The target is the bacterial HTH-type transcriptional regulator PuuR.

Target sequence: MLSTTLEAGLSDYAIGAKIRALRLKKKMGLVELGQHPGLSPALLSKLDRGRLFPTLPTLLRIPLVFSVGLDYFFAGAREKPLVAVVRNAERVQLPERQDGKDMSYRFESLDYPATERRFNSYYAEFLPVARDDVHLHTHAGVEFIYTLKGRLHVHIDGQEHALDSGDSMYFDSGLPHGYRRGGTSTCCAIVVTTA

Starting minibinder sequence: SRLTADQVLERNMKRIEELEARAIMGTRREIKMARFLAYLIAYWVDYNTDQEIKDSIDELIEKYEKKGYPLLVEFLKSARELL

A model of the two together, with the target as the first chain:
């Protein structure tokens, strides 16, 4: 018997309904799906009706059968169009504590209430940091930067690019990249990332 | 002593909060995946041996190391150590 917290959390993902939808779309019966190892017809019937949640081996195998990614299952059960207005005074600042060291930048989310957003938008302030102390990072997707004020140095793929106010840059976020303020004046930008 | 499903869920959710607090840009997808998996791992504690859960987590670690999801991999390694 699942705890109330665990049951409520799992039900929001609607895993059984999603499995049923995939099976019906592919016109695959419970017997045919159950011919795959670890998937009995009785188990699949309970999963389809939401009476049981899949084990991790089952969850890993089902996407292979239907040619979907695991991410198909973690979208919420009730998806709605979202309108998110973020007022300047209510911005949420991203974490500053990476290794307890000084940060090279401070980011504020411009869209944190949009829980199903397809990109992330930030207002960024860039802090002074020595060239040798620029922290490089990678993440999936692409990134777009529009410099609002000051001079921003973007280190990417072994090169450094200077962006003045009004300049923009688009790049593959999988390339190692980092940021450095290019002077003593305030430096800020809009940054957009995808997942 | 083996943690209960609720204790596993609570510890993994706390770990996810700590990782989210350290997160850099572009990690939101990894955090959403971690939350989903935290619920499933907790569910598994009541129905599977620790070794079965660890074997499944090891498959996920290998997959997401290859895909370049380091925050998710860090979570998965932490979750494995609870078992």
């Amino acid at each position: 018997m699942l705890s109330t917290t665990l049951e409520a959390g799992l039900s929001d993902y609607a895993i059984g309904a999603k499995i049923r939808a995939l099976r019906l779309k592919k016109k695959m019966g419970l017997v045919e799906l159950g011919q795959h190892p670890g998937l009995s017809p009785a188990l699949l019937s309970k999963l389809d009706r939401g009476r049981l949640f899949p084990t991790l081996p089952t969850l890993l195998r089902i996407p292979l059968v239907f040619s979907v990614g695991l991410d198909y299952f973690f979208a919420g059960a009730r998806e709605k169009p979202l309108v998110a207005v973020v007022r300047n005074a209510e911005r949420v600042q991203l974490p500053e504590r990476q290794d307890g060291k000084d940060m090279s930048y401070r980011f504020e989310s411009l869209d944190y209430p949009a829980t199903e957003r397809r990109f992330n938008s930030y207002y960024a302030e860039f802090l002074p940091v020595a060239r040798d102390d620029v922290h490089l990072h990678t993440h999936a997707g692409v990134e777009f930067i529009y410099t609002l004020k000051g001079r921003l140095h973007v280190h990417i793929d072994g090169q450094e690019h200077a962006l003045d106010s009004g300049d923009s840059m688009y790049f593959d976020s999988g390339l190692p990249h980092g940021y450095r303020r290019g002077g003593t004046s305030t430096c800020c930008a809009i940054v957009v990332t995808t997942a | 002593s083996r943690l209960t499903a609720d204790q596993v869920l609570e510890r993994n959710m706390k770990r996810i909060e700590e990782l989210e607090a350290r997160a850099i840009m572009g990690t939101r997808r990894e955090i959403k995946m971690a939350r989903f998996l935290a619920y499933l791992i907790a569910y598994w504690v009541d129905y599977n041996t620790d070794q079965e859960i660890k074997d499944s987590i090891d498959e996920l670690i290998e997959k997401y190391e290859k895909k370049g999801y380091p925050l998710l991999v860090e979570f998965l390694k932490s979750a494995r150590e609870l078992l």

All structures and binding outcomes described here come from computation rather than experiment.

The first mutant changes binder alanine 21 to valine, at a helix 1 position with no steady target contact. The replacement is predicted to be neutral for binding. Valine reaches target Pro95, apparently too small a gain to matter, and alanine stays.

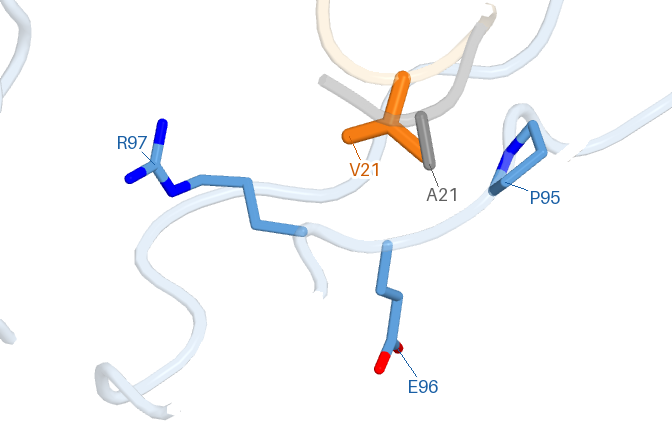
Alanine 21 (gray, overlaid on the new pose) to valine (orange), near target Pro95, Glu96 and Arg97 (blue). In every panel, a dashed line is a polar contact in that particular model; the description keeps to bonds found in a majority of the models.

In binder helix 2, lysine 32 to histidine is paired with tyrosine 39 to valine. The lysine lies against target Phe74 and forms a salt bridge with Glu116, while the tyrosine covers target Leu6, Gly9, Leu10 and Tyr13. The binding outlook is likely negative. The mutant cannot be placed reliably on the target, so lost charge pairing and lost aromatic surface are only possible explanations.

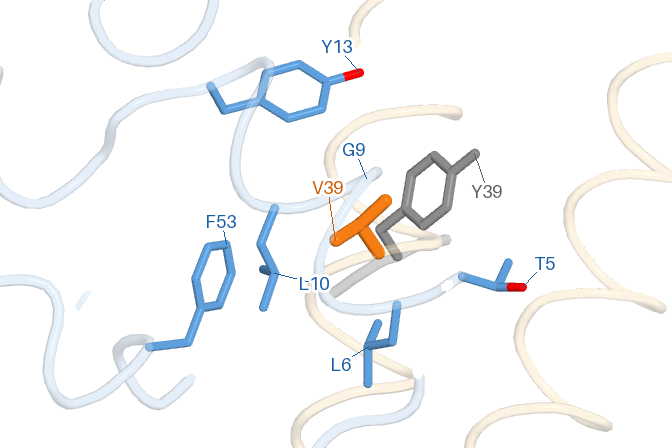
Tyrosine 39 to valine, with target Leu6, Gly9, Leu10 and Tyr13.

Here alanine 21 to glutamine is examined with arginine 28 to aspartate. The alanine has no steady partner, and the helix 2 arginine grazes target Arg117 and Asn120. Predicted binding is essentially unaffected. Glutamine skims the target's Pro95 loop, and aspartate meets target Phe107 and hydrogen-bonds to Tyr122, but these contacts bring no net benefit. Neither replacement is kept.

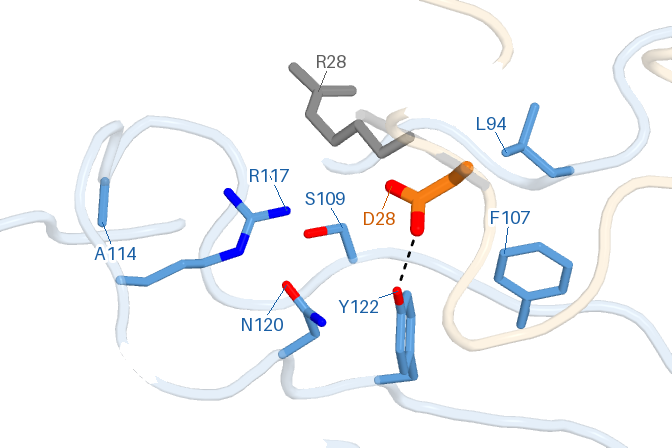
Arginine 28 to aspartate, with target Phe107, Arg117, Asn120 and Tyr122.

Aspartate 6 to tyrosine and leucine 40 to valine alter a helix 1 hydrogen bond to target Ser3 and a helix 2 contact with target Leu10 and Leu59. Placed in the starting design, they shift predicted binding unfavorably. No dependable complex emerges to show which is responsible.

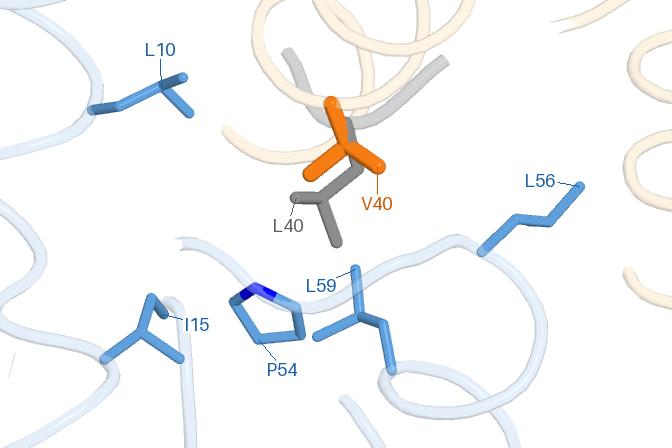
Leucine 40 to valine, with target Leu10, Ile15 and Leu59.

The next mutant combines arginine 35 to phenylalanine with phenylalanine 36 to tyrosine, both in helix 2. The arginine brushes target Tyr13, whereas binder Phe36 sits among target Tyr13, Ile15, Leu59, Phe73 and Phe74. The pair is a predicted setback for binding. Its placement is uncertain, though burying a hydroxyl in so nonpolar a pocket could be costly.

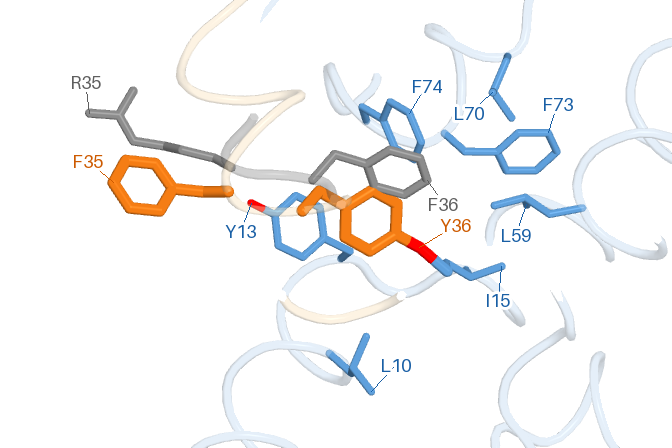
Arginine 35 to phenylalanine and phenylalanine 36 to tyrosine, with target Tyr13, Ile15, Phe73 and Phe74.

Leucine 40 to valine returns, now with tyrosine 43 to aspartate. The leucine touches target Leu10 and Leu59; the tyrosine, one turn along, contacts target Leu2, Leu10 and Phe53 and hydrogen-bonds to the Phe53 backbone. The binding outlook is likely neutral, and the starting design stands. The binder shifts, setting valine against target Phe53, Leu56 and Leu59 and aspartate against Leu2. This repositioning may compensate for the smaller side chains.

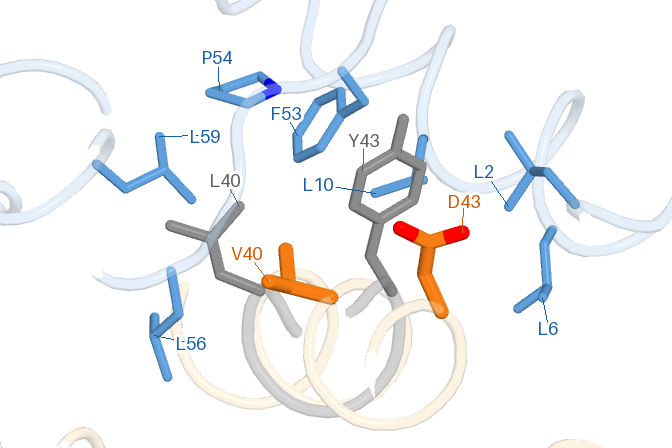
Leucine 40 to valine and tyrosine 43 to aspartate, with target Leu2, Phe53, Leu56 and Leu59.

Consider tyrosine 39 to phenylalanine with tyrosine 43 to phenylalanine. These remove the hydroxyls from rings lying along the target's Leu6 to Tyr13 helix and against its Phe53, respectively. Predicted binding is diminished. No trustworthy arrangement is obtained, but at least one hydroxyl seems useful, perhaps for the hydrogen bond to the target's Phe53 backbone.

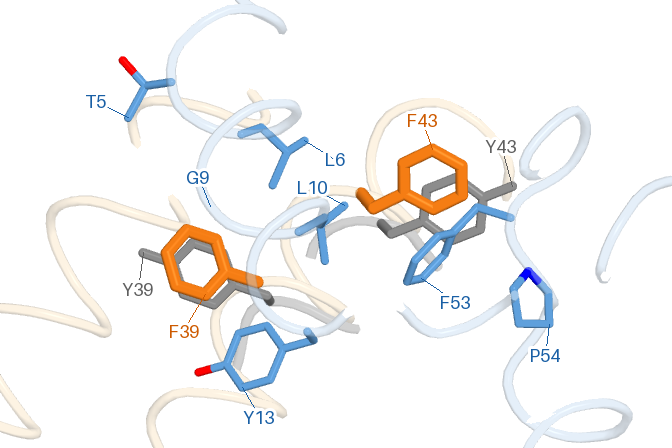
Tyrosines 39 and 43 to phenylalanine, with target Leu6, Leu10, Tyr13 and Phe53.

Leucine 40 to phenylalanine enlarges the side chain facing target Leu10 and Leu59. Placed alone in the starting design, it shifts predicted binding favorably. The ring keeps both partners and adds target Ile15 and Pro54, probably filling hydrophobic space that leucine leaves open. This mutant becomes the best design so far.

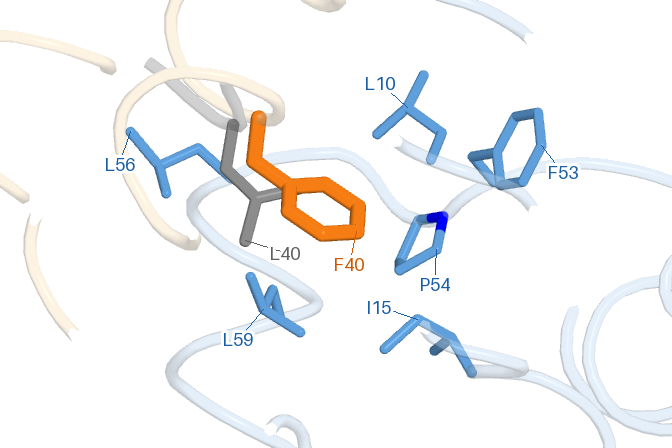
Leucine 40 to phenylalanine, with target Leu10, Ile15, Pro54 and Leu59.

On that background, lysine 32 to proline accompanies tryptophan 44 to serine. The lysine engages target Phe74 and Glu116; the helix 2 tryptophan rests on target Pro54 and Thr55, hydrogen-bonding to the Pro54 backbone. Together they are a large predicted improvement for binding, and both are carried forward. Proline keeps lysine's neighbors without the salt bridge. Serine bonds to the backbone of target Leu56, and binder Tyr43 gains contact with target Pro54 and Thr55. Removing the bulky indole may let this target loop fit better, although neither replacement is tested alone.

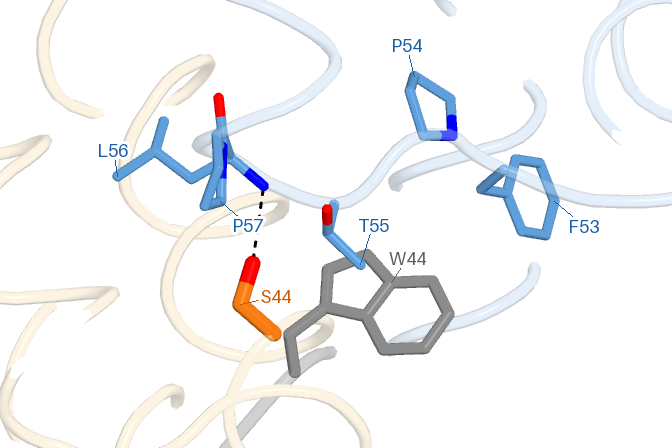
Tryptophan 44 to serine, with target Pro54, Thr55 and Leu56.

Isoleucine 24 to valine and proline 32 to asparagine change a loop residue with no steady partner and the contact with target Phe74 and Glu116. The binding outlook is likely neutral, and neither is retained. Valine remains unengaged, and asparagine only grazes target Thr115. A salt bridge gained between binder Arg29 and target Asp71 may offset the lost packing.

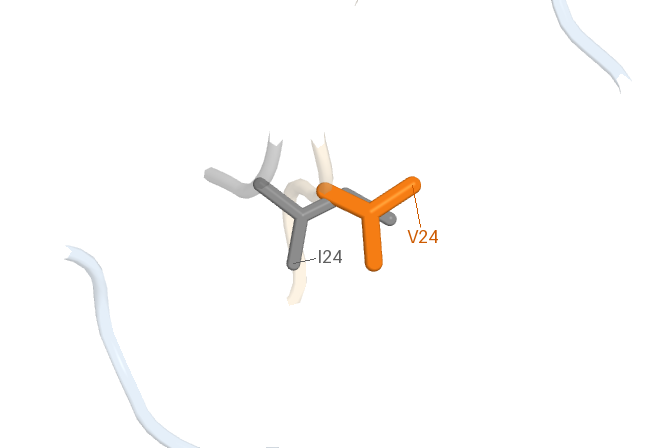
Isoleucine 24 to valine, with no target residue close enough to draw.

Here arginine 29 to proline is examined with arginine 35 to lysine. In helix 2, the former arginine touches target Ala195, and the latter skims target Tyr13, Thr115 and Glu116. Modelled binding is about the same, so both arginines stay. Proline makes no lasting contact and lysine remains peripheral, suggesting that these positions contribute little here.

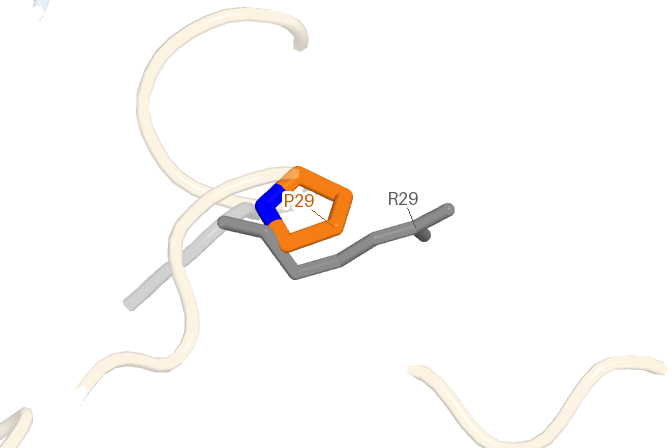
Arginine 29 to proline, with the old binder overlaid on the new pose and no target residue within drawing range.

Methionine 25 to proline is next paired with arginine 29 to proline. The methionine reaches from a loop to target Phe107, Tyr122, His137, Tyr179 and Thr193, while the arginine meets target Ala195. Placed in the best design so far, the pair leaves predicted binding where it was and is not adopted. Binder Pro29 still touches target Ala195, and binder Pro25 lies against target Leu94, Phe107 and Tyr122, which may substitute for methionine's packing.

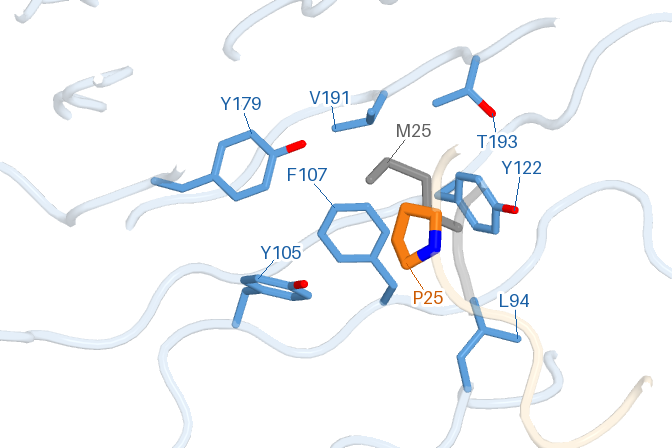
Methionine 25 to proline, with target Leu94, Phe107 and Tyr122.

Methionine 25 to phenylalanine addresses the same aromatic patch, while proline 32 to lysine alters the contact with target Phe74 and Glu116. Introduced together, they are a predicted improvement and give the new best design so far. Phenylalanine meets target Tyr105, Phe107, His137, His139, Tyr179 and Thr193, and the backbone of binder Ile24 gains a hydrogen bond to target Tyr122. Lysine restores the salt bridge to target Glu116. Aromatic packing, charge pairing or both could explain the gain.

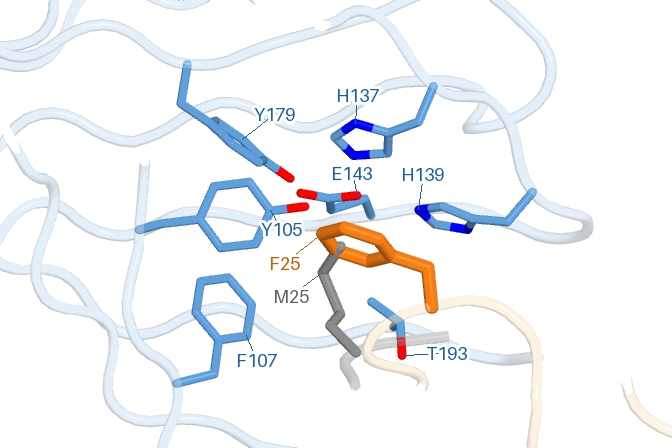
Methionine 25 to phenylalanine, with target Tyr105, Phe107, His137, His139 and Tyr179.

Tyrosine 39 to valine now comes with tyrosine 64 to methionine. The first ring covers target Gly9, Leu10 and Tyr13; the second, in helix 3, just reaches target Leu70. The binding outlook is likely negative, and both tyrosines stay. Valine loses target Tyr13, and methionine finds no steady partner. Both mutants carrying Val39 fare worse, which suggests, without isolating the cause, that valine is too short here.

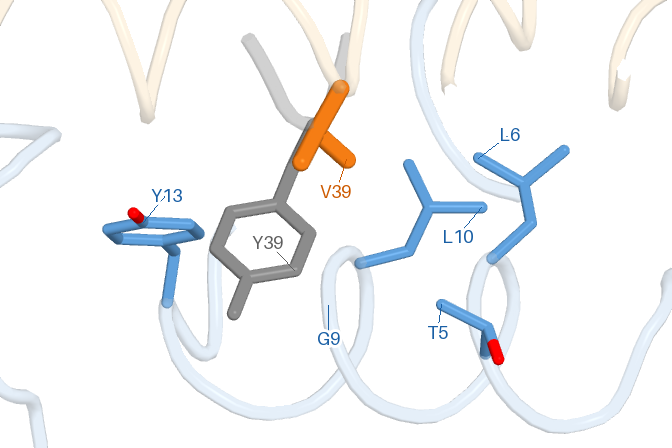
Tyrosine 39 to valine, with target Gly9, Leu10 and Tyr13.

Consider phenylalanine 25 to methionine with phenylalanine 36 to tyrosine. One ring occupies the patch around target Phe107, the other the pocket lined by target Ile15, Leu59 and Leu70. Computed binding is diminished, and the pair is dropped. Methionine trades target Tyr105, His137 and His139 for Tyr122, Glu143 and Val191, while tyrosine loses target Leu70. Poorer aromatic packing or a buried hydroxyl may be responsible.

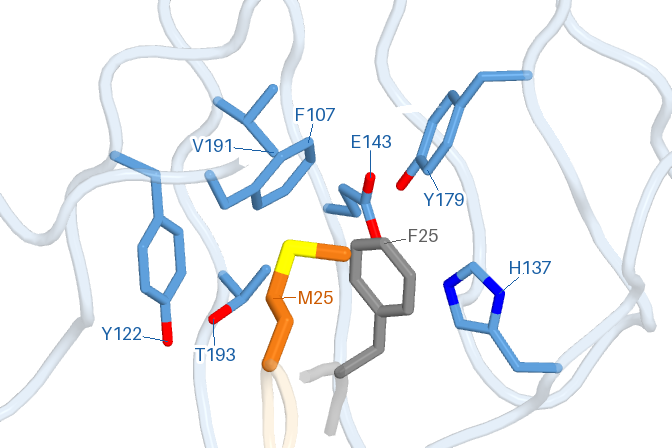
Phenylalanine 25 to methionine, with target Phe107, Tyr122, Glu143 and Tyr179.

Alanine 21 to glutamine is tested alone, where alanine now lightly touches target Leu94 and Pro95. It leaves expected binding where it was and is not kept. Glutamine merely brushes target Pro95, consistent with a tolerant position at the rim of the interface.

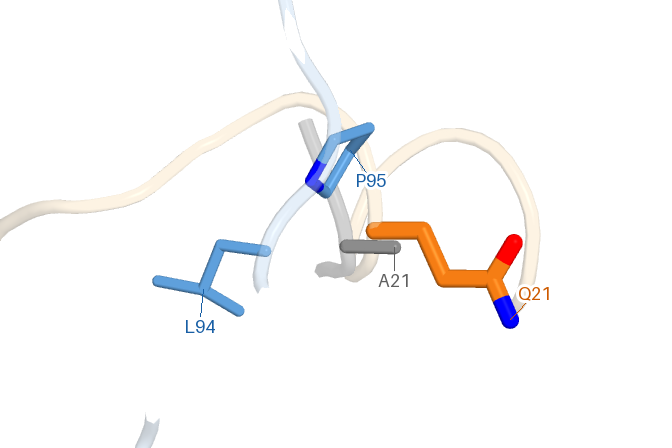
Alanine 21 to glutamine, with target Leu94 and Pro95.

Alanine 5 to leucine and alanine 42 to tyrosine enlarge two residues, in helices 1 and 2, that graze target Leu6. They are a large predicted setback for binding. Tyrosine presses against target Leu6, leucine has no steady contact, and the hydrogen bond from binder Ile24 to target Tyr122 disappears. Crowding is possible, but the contacts do not explain so large a loss.

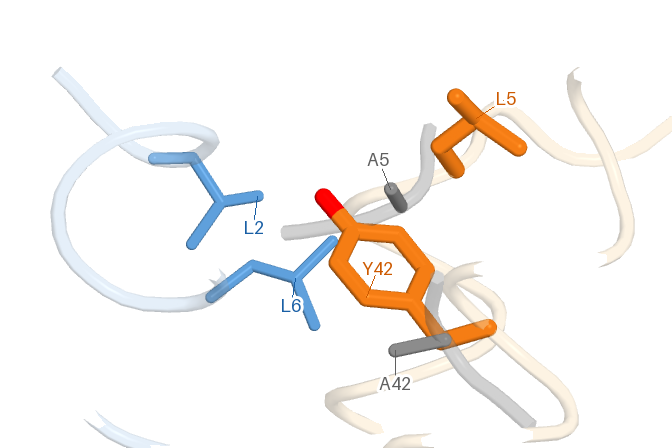
Alanine 5 to leucine and alanine 42 to tyrosine, with target Leu2 and Leu6.

The best design overall carries methionine 25 to phenylalanine, leucine 40 to phenylalanine and tryptophan 44 to serine. Its interface is modelled with confidence, and its predicted binding is far better than that of the start.

Final sequence: SRLTADQVLERNMKRIEELEARAIFGTRREIKMARFLAYFIAYSVDYNTDQEIKDSIDELIEKYEKKGYPLLVEFLKSARELL

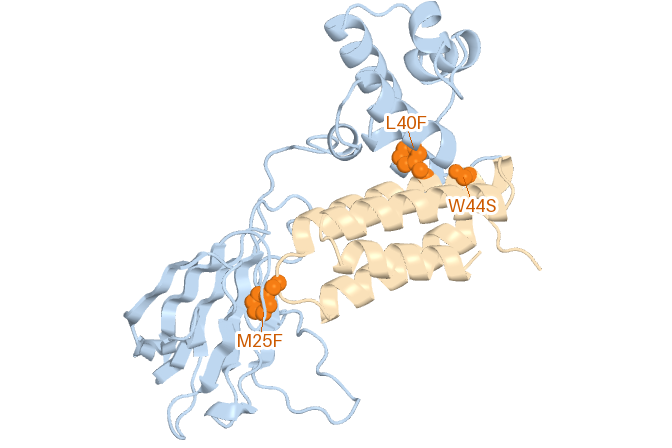
The final complex, with the target pale blue, the binder pale orange and the side chains that differ from the start as orange spheres.

Against PuuR, the predictions favor an aromatic face on binder helix 2. Binder Phe36 and Phe40 fill the hydrophobic surface around target Ile15 and Leu59, while binder Tyr39 and Tyr43 cover target Leu10, Tyr13 and Phe53. They also favor a small hydrogen-bonding serine at binder position 44 and a phenylalanine at 25 for the patch around target Phe107 and Tyr179, although only the gain at position 40 is isolated. Binder Lys32 pairs with target Glu116 but appears dispensable, and binder positions 21 and 29 tolerate the replacements tried. The predictions argue, on the evidence of paired replacements, against adding a hydroxyl at binder position 36, shortening 39, removing both hydroxyls at 39 and 43, or enlarging alanines 5 and 42 together.